Stepwise edits to a nanobody against a yippee-like protein

The surface covered by the binder consisted of several strands and neighbouring loops of Protein yippee-like from Testudinidae, where charged side chains lay beside hydrophobic ones. The target sequence may represent a single domain. All structures and outcomes were computed, so changes in binding are predictions rather than measurements.

Target: MVRLSKPKTFQAYLDNCHRRYSCVHCRAHLANHDDLISKSFQGSQGRAYLFNSVVNVGCGPAEERVLLTGLHAVSDIHCESCKTTLGWKYEQAFESSQKYKEGKYIIELSHMIKDNGWD

Starting nanobody: QVQLVESGGGLVQPGGSLRLSCVDSRSLFSINIVNWYRQAPGKERELVAALTPDGRTYYADSVKGRFTISRDNAKNTVYLQMRDLKPEDTAVYYCNLQPPWTPRLGPWGQGTQVTVSS

The two are predicted to dock like this:
């Protein structure tokens, strides 16, 4: 088992992930590739990935926003360590076809890097 | 950079009407979702109305039947027509552009104040 030996700089570490995503600004761990649900989303600055779960991520207040796929309640999300904007969390989808997104996180590719197990 | 300018706010009596305007110098209303949000002091910002590029509308339950969102592409302007105004409609009103594929909203302007009071 490999464990980080450096002083803690953020609250959670993904030390044994096969493949990991980290914050581009501060390198806090964000997500395990095994939690990736879809690569087929778009953010404001290009592609975005939908994750089942994330770490070191804080949420702003939920807000209703209209999408072409219907009304959703979403929260903006940020890196808890450095406060940079990351994407959003789907809090509620009001159309039944969109319910699979509830509780899931979008991180924009421009805000993360691949930093372990990626060849 | 997107420059959205809200105008048309003011002081009105209950039951009165106002029409808010949102002007976009970059002419992006026809390809984006256009939102009106409002924020009263001490409250979270809330979605009031939205207009999709294909013409569908959304209204918050608190304003249905009283507010109408519309677009004039020739003038690069979106309107929020507000009728039968109530004290609870008092807030700063903001318009915002949203690409149809993402819930990410653009930068917020200064907004326009609407005050409904006797």
């Amino acid at each position: 088992m490999v464990r980080l030996s450096k002083p803690k700089t953020f609250q959670a570490y993904l030390d044994n992930c096969h493949r990991r995503y980290s914050c581009v600004h501060c390198r806090a761990h964000l997500a395990n590739h095994d939690d990736l649900i879809s690569k087929s989303f778009q953010g404001s600055q290009g592609r975005a990935y939908l994750f089942n779960s994330v770490v070191n991520v804080g949420c702003g207040p939920a807000e209703e926003r209209v999408l072409l796929t219907g009304l959703h309640a979403v929260s903006d999300i940020h890196c808890e360590s450095c406060k940079t904007t990351l994407g959003w969390k789907y809090e509620q989808a009001f159309e039944s076809s969109q319910k699979y997104k509830e509780g899931k996180y979008i991180i924009e590719l421009s805000h993360m890097i691949k930093d372990n197990g990626w060849d | 950079q997107v420059q959205l300018v809200e105008s048309g706010g003011g002081l009105v009596q209950p039951g009165g009407s106002l029409r808010l305007s949102c002007v976009d110098s970059r002419s992006l209303f026809s390809i984006n979702i256009v939102n009106w949000y409002r924020q009263a002091p001490g409250k979270e910002r809330e979605l009031v109305a939205a207009l999709t590029p294909d013409g569908r509308t959304y209204y918050a339950d608190s304003v249905k039947g009283r507010f109408t969102i519309s677009r004039d592409n020739a003038k690069n302007t979106v309107y929020l027509q507000m009728r039968d105004l109530k004290p609870e409609d008092t807030a700063v009103y903001y318009c915002n552009l949203q690409p149809p594929w993402t819930p990410r909203l653009g930068p917020w302007g200064q907004g326009t104040q609407v005050t409904v009071s006797s």

Residues were numbered sequentially along each chain, not by an antibody scheme. At the outset, the binder's framework met target E63 and E64, its CDR1 and CDR2 loops met target V66, L67 and L71, and CDR3 reached across to target Q42 and W88. Each step edited the binder and was compared with the baseline, the best design up to that point.

Step 1 combined R56->I in CDR2 with L105->T in CDR3, for a predicted loss. Arginine had grazed target L68, and leucine had packed against target R65. The variant could not be placed reliably, and neither edit could be singled out.

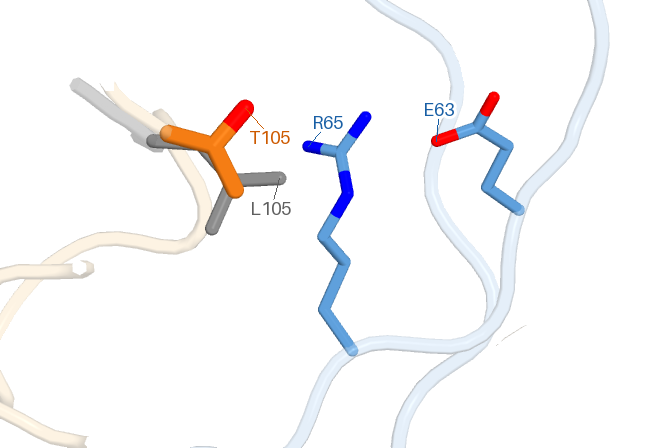
L105->T beside target E63 and R65, with the old side chain gray, the new one orange and target residues blue. The close-ups each come from a single predicted structure, whose polar contacts are dashed; a bond that most other predictions lack is treated as absent in the text.

Step 2, P103->A in CDR3, was predicted to be beneficial and became the baseline. Alanine kept the backbone hydrogen bond to target R65 and the packing on L67, V74 and W88, giving up only the packing on R65. The contacts did not explain the gain, although a smaller, less constrained residue may have settled more easily into this hydrophobic patch.

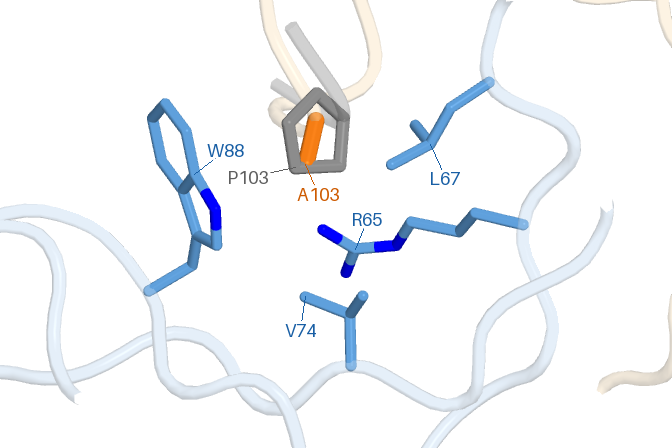
P103->A with target R65, L67, V74 and W88.

In step 3, W101->Y in CDR3 was predicted to be neutral and was not retained. Tyrosine still packed on target Q42 and also reached L68, while binder R45 sat near the like-charged target R65. Either aromatic ring appeared to serve in this setting.

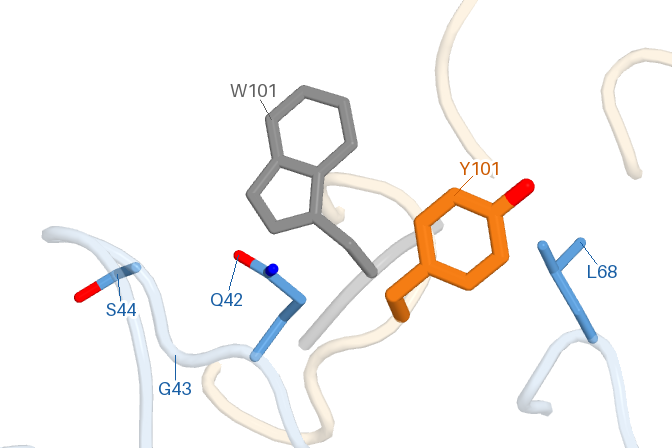
W101->Y with target Q42, G43, S44 and L68.

Step 4 paired P99->K with T102->S in CDR3, giving a predicted gain and a new baseline. Proline had made no consistent contact, whereas lysine packed on target S44 and hydrogen-bonded to its backbone. Serine kept threonine's contact with target G43, adding W88 and a hydrogen bond to S44. Binder R104 gained packing on target T85 and G87 but lost its salt bridge to E108. A closer hold on the S44 loop plausibly helped, though the edits were not separated.

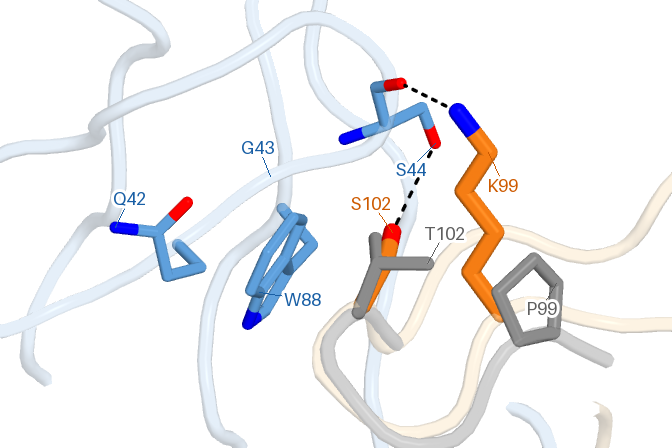
T102->S and P99->K with target Q42, G43, S44 and W88.

The CDR3 edits of step 5, Q98->S, W101->Y and S102->V, were together predicted to be beneficial and were all carried forward. Glutamine had lacked a stable contact in the baseline, and serine only brushed target V66. Position 101 exchanged contacts with target Q42 and G43 for packing on L68 and T69. Valine gave up the hydrogen bond to target S44 but packed on Q42 as well as G43 and W88. Binder P100 also gained a backbone hydrogen bond with target L68, and binder I33 and L47 gained packing on target V66 and E64, respectively. This step alone could not apportion the credit.

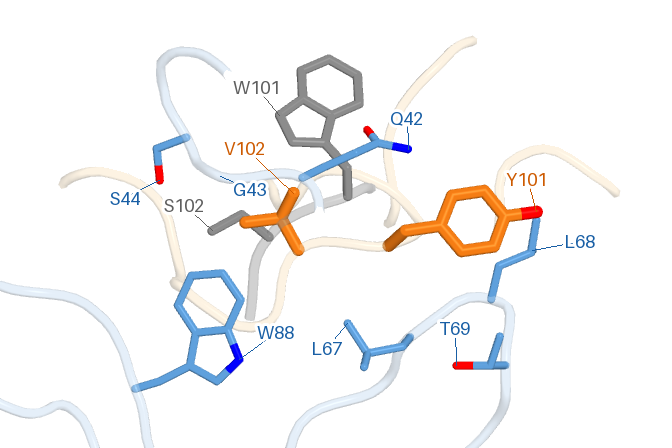
S102->V and W101->Y with target Q42, G43, S44, L67, L68, T69 and W88.

Step 6, P100->Y in CDR3, produced a large predicted loss. Tyrosine still packed on target L68, but the bond between the two backbones disappeared. Proline's rigid ring may have held the loop in the shape that bond required.

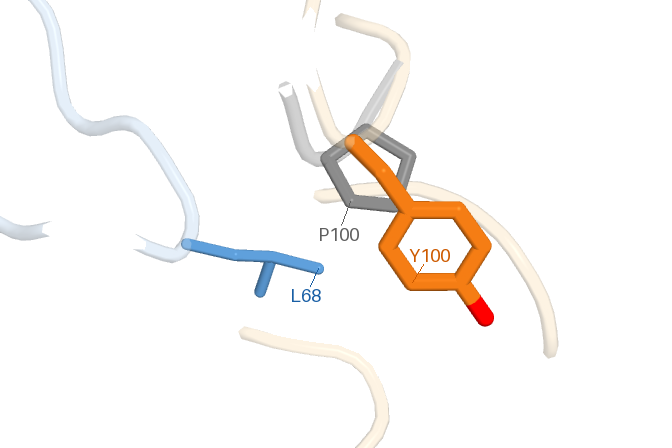
P100->Y with target L68.

In step 7, I33->D in CDR1 was predicted to be strongly deleterious. Isoleucine had rested on target V66 and L67, and aspartate left the binder without a dependable placement. Burying a charge against these nonpolar side chains would probably be costly.

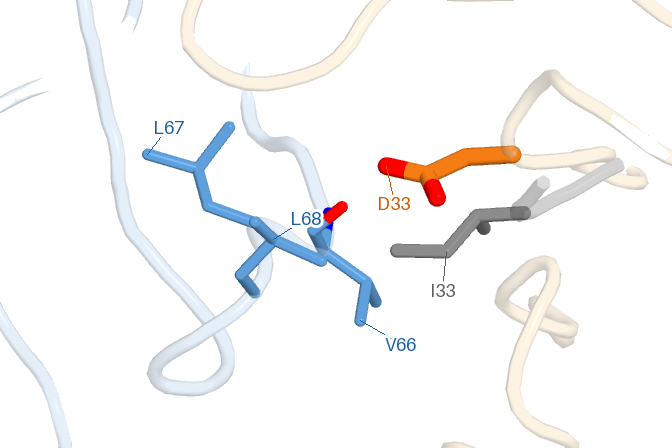
I33->D with target V66, L67 and L68.

Step 8 introduced K99->S, V102->T and L105->I in CDR3, and the predicted loss was large. Serine lost lysine's hydrogen bond to target S44, threonine lost valine's packing on Q42, and isoleucine kept the contact with R65. Binder T52, Y101 and R104 also let go of target L68, T69 and T85, respectively, suggesting a general loosening.

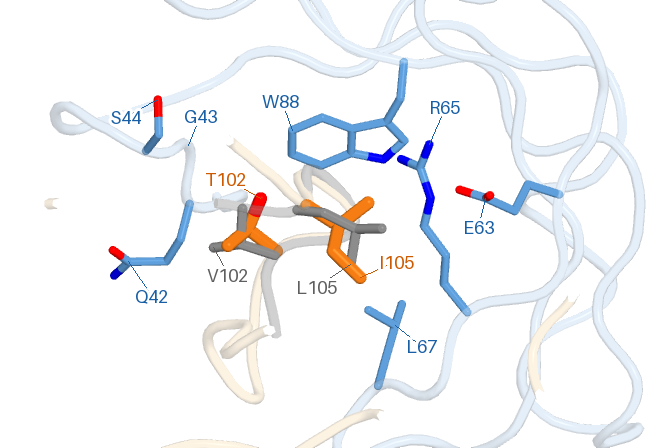
V102->T and L105->I with target Q42, G43, S44, E63, R65, L67 and W88.

Step 9 joined D54->F in CDR2 to Y101->E and was predicted to be deleterious. Phenylalanine packed on target L68, which aspartate had only skimmed. Glutamate, however, exchanged tyrosine's packing on target L68 and T69 for glancing contacts with Q42 and L67. Binder T52 and R56 also lost their contacts with target L68, so the new ring apparently did not compensate.

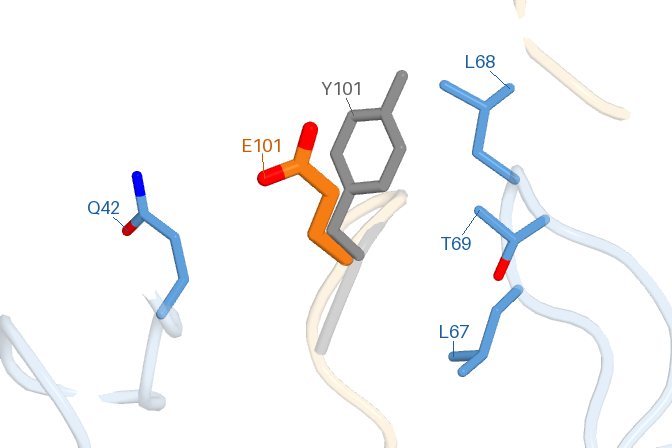
Y101->E with target Q42, L67, L68 and T69.

For step 10, Y58->R in CDR2 together with P100->Y gave a large predicted loss. No credible binding arrangement emerged to replace tyrosine's packing on target V66 and proline's hold on L68. P100->Y had been costly alone, so the effect of the arginine remained unresolved.

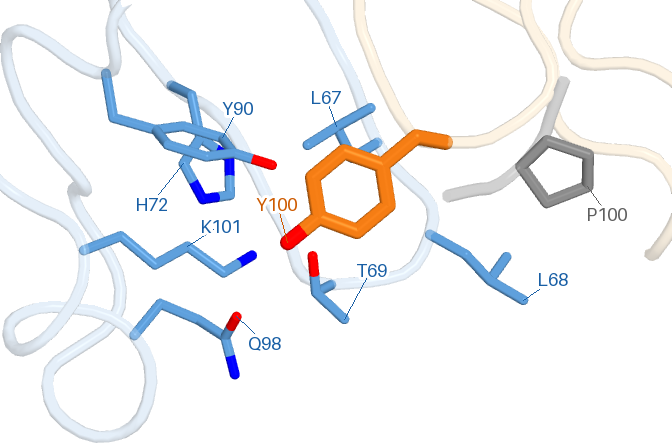
P100->Y, overlaid on the baseline's pose, with target L67, L68, T69, H72, Y90, Q98 and K101.

Step 11, Y101->I, resulted in a predicted loss. Isoleucine packed on target Q42 and L68 but no longer on T69, and binder T52 lost contact with target L68. Hydrophobicity alone seemed insufficient here without the breadth of an aromatic ring.

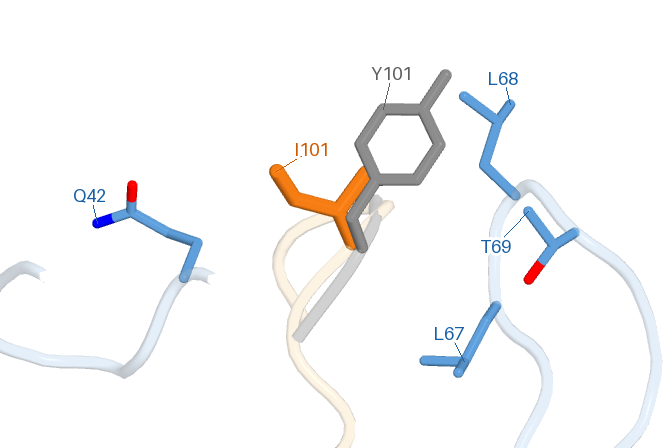
Y101->I with target Q42, L67, L68 and T69.

In step 12, V102->S was predicted to be deleterious. Of valine's contacts with target Q42, G43 and W88, serine kept only G43. Binder A103 slipped off target L67, although binder R104 gained target S44. This single reversal supported a contribution from valine in step 5, probably through fuller nonpolar packing.

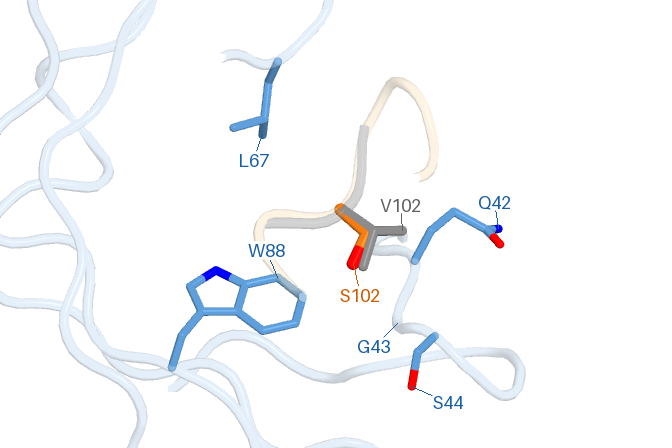
V102->S with target Q42, G43, S44, L67 and W88.

Step 13 combined R56->I, K99->D and L105->P, which were predicted to be strongly deleterious. The original residues had hydrogen-bonded to the backbones of target L68 and S44 and packed on R65, respectively. The variant's placement was too uncertain to show which change mattered.

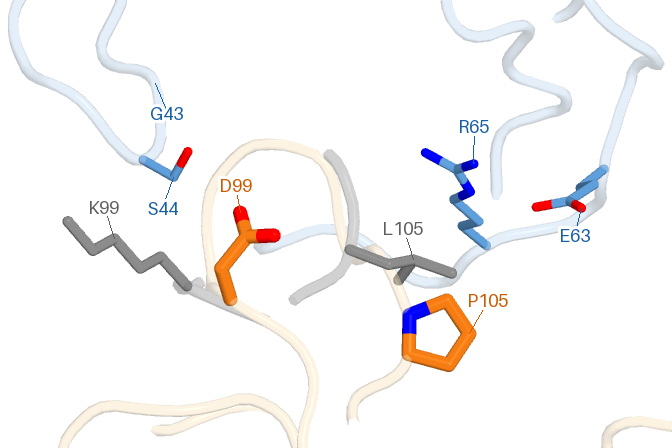
K99->D and L105->P with target G43, S44, E63 and R65.

In step 14, I33->K with A50->S in CDR2 brought a large predicted loss. Both original residues had packed on target V66, and isoleucine also on L67. No reliable complex was obtained, possibly because both replacements brought polar groups to a nonpolar surface.

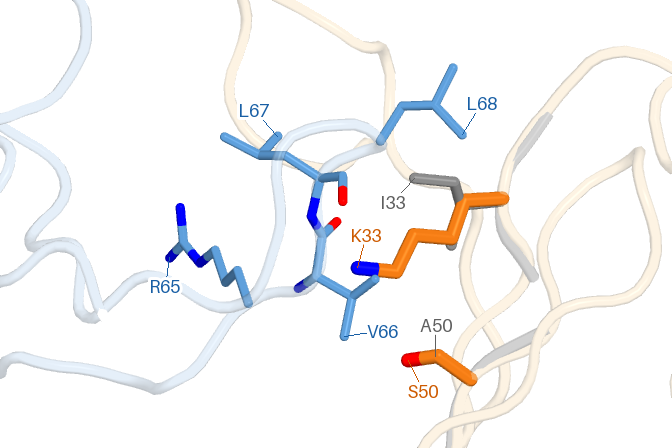
I33->K and A50->S, overlaid on the baseline's pose, with target R65, V66, L67 and L68.

Step 15, I33->Y, was predicted to be strongly deleterious. The binder again lacked a trustworthy placement. Since tyrosine was uncharged, the site against target V66 and L67 appeared to require a compact aliphatic shape as well as an absence of charge.

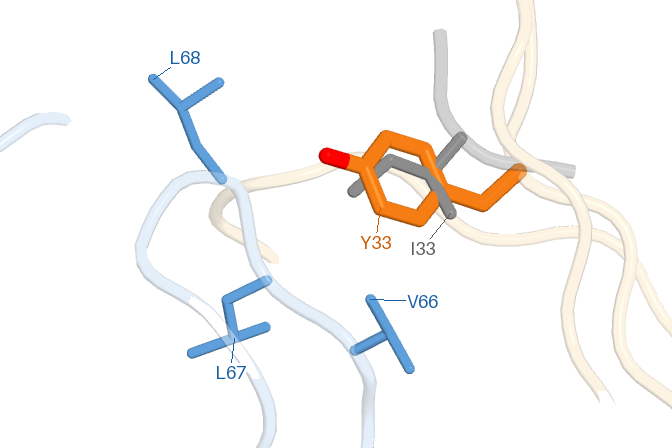
I33->Y with target V66, L67 and L68.

Step 16 paired V102->T with A103->P, for a large predicted loss. Threonine shed the contact with target Q42, while proline kept alanine's contacts and regained packing on R65. Binder R104 shifted from target T85 to S44. The result agreed with the preferences seen in steps 2 and 12, without isolating either edit.

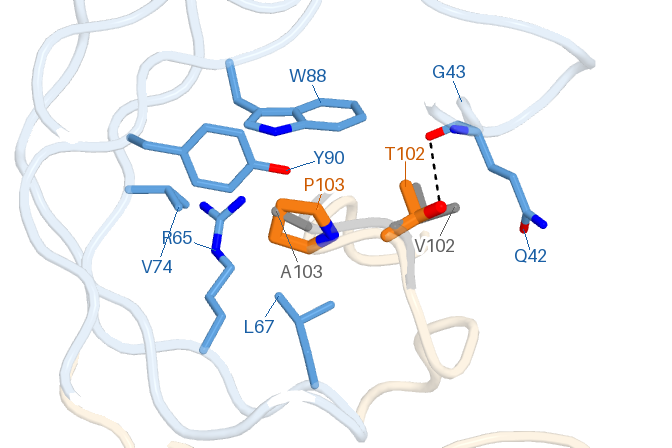
A103->P and V102->T with target Q42, G43, R65, L67, V74, W88 and Y90.

The best design overall was that of step 5, carrying Q98->S, P99->K, W101->Y, T102->V and P103->A relative to the start. It showed a large predicted gain over the starting nanobody, and its interface was modelled with confidence.

Final nanobody: QVQLVESGGGLVQPGGSLRLSCVDSRSLFSINIVNWYRQAPGKERELVAALTPDGRTYYADSVKGRFTISRDNAKNTVYLQMRDLKPEDTAVYYCNLSKPYVARLGPWGQGTQVTVSS

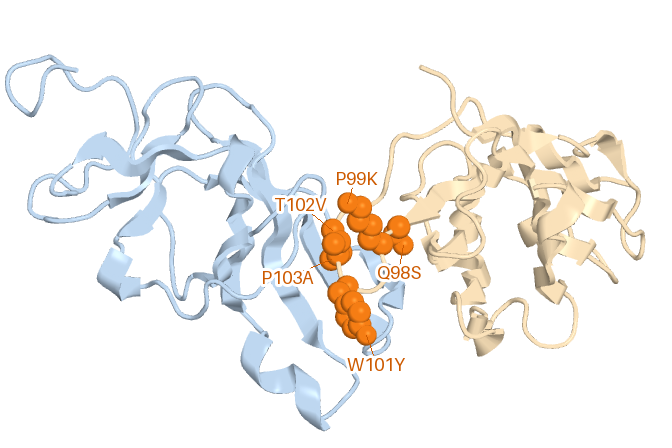
The final complex, with the target pale blue, the binder pale orange and side chains differing from the start as orange spheres.

Overall, the predictions favored a binder that covered target V66 to T69 and W88 with closely fitted, largely nonpolar side chains. They favored isoleucine at binder position 33 against target V66 and L67, proline at 100 against L68, an aromatic ring at 101 beside L68, valine at 102 against Q42, G43 and W88, and alanine at 103 against L67, V74 and W88. Polar support came from binder K99 and R56, bonded to the backbones of target S44 and L68, and from salt bridges of binder R45 and R104 to target E63 and E108, although none of these was tested alone. The changes to avoid, according to the predictions, were charge or bulk at 33, tyrosine at 100, loss of the ring at 101, a small polar residue at 102 and proline at 103.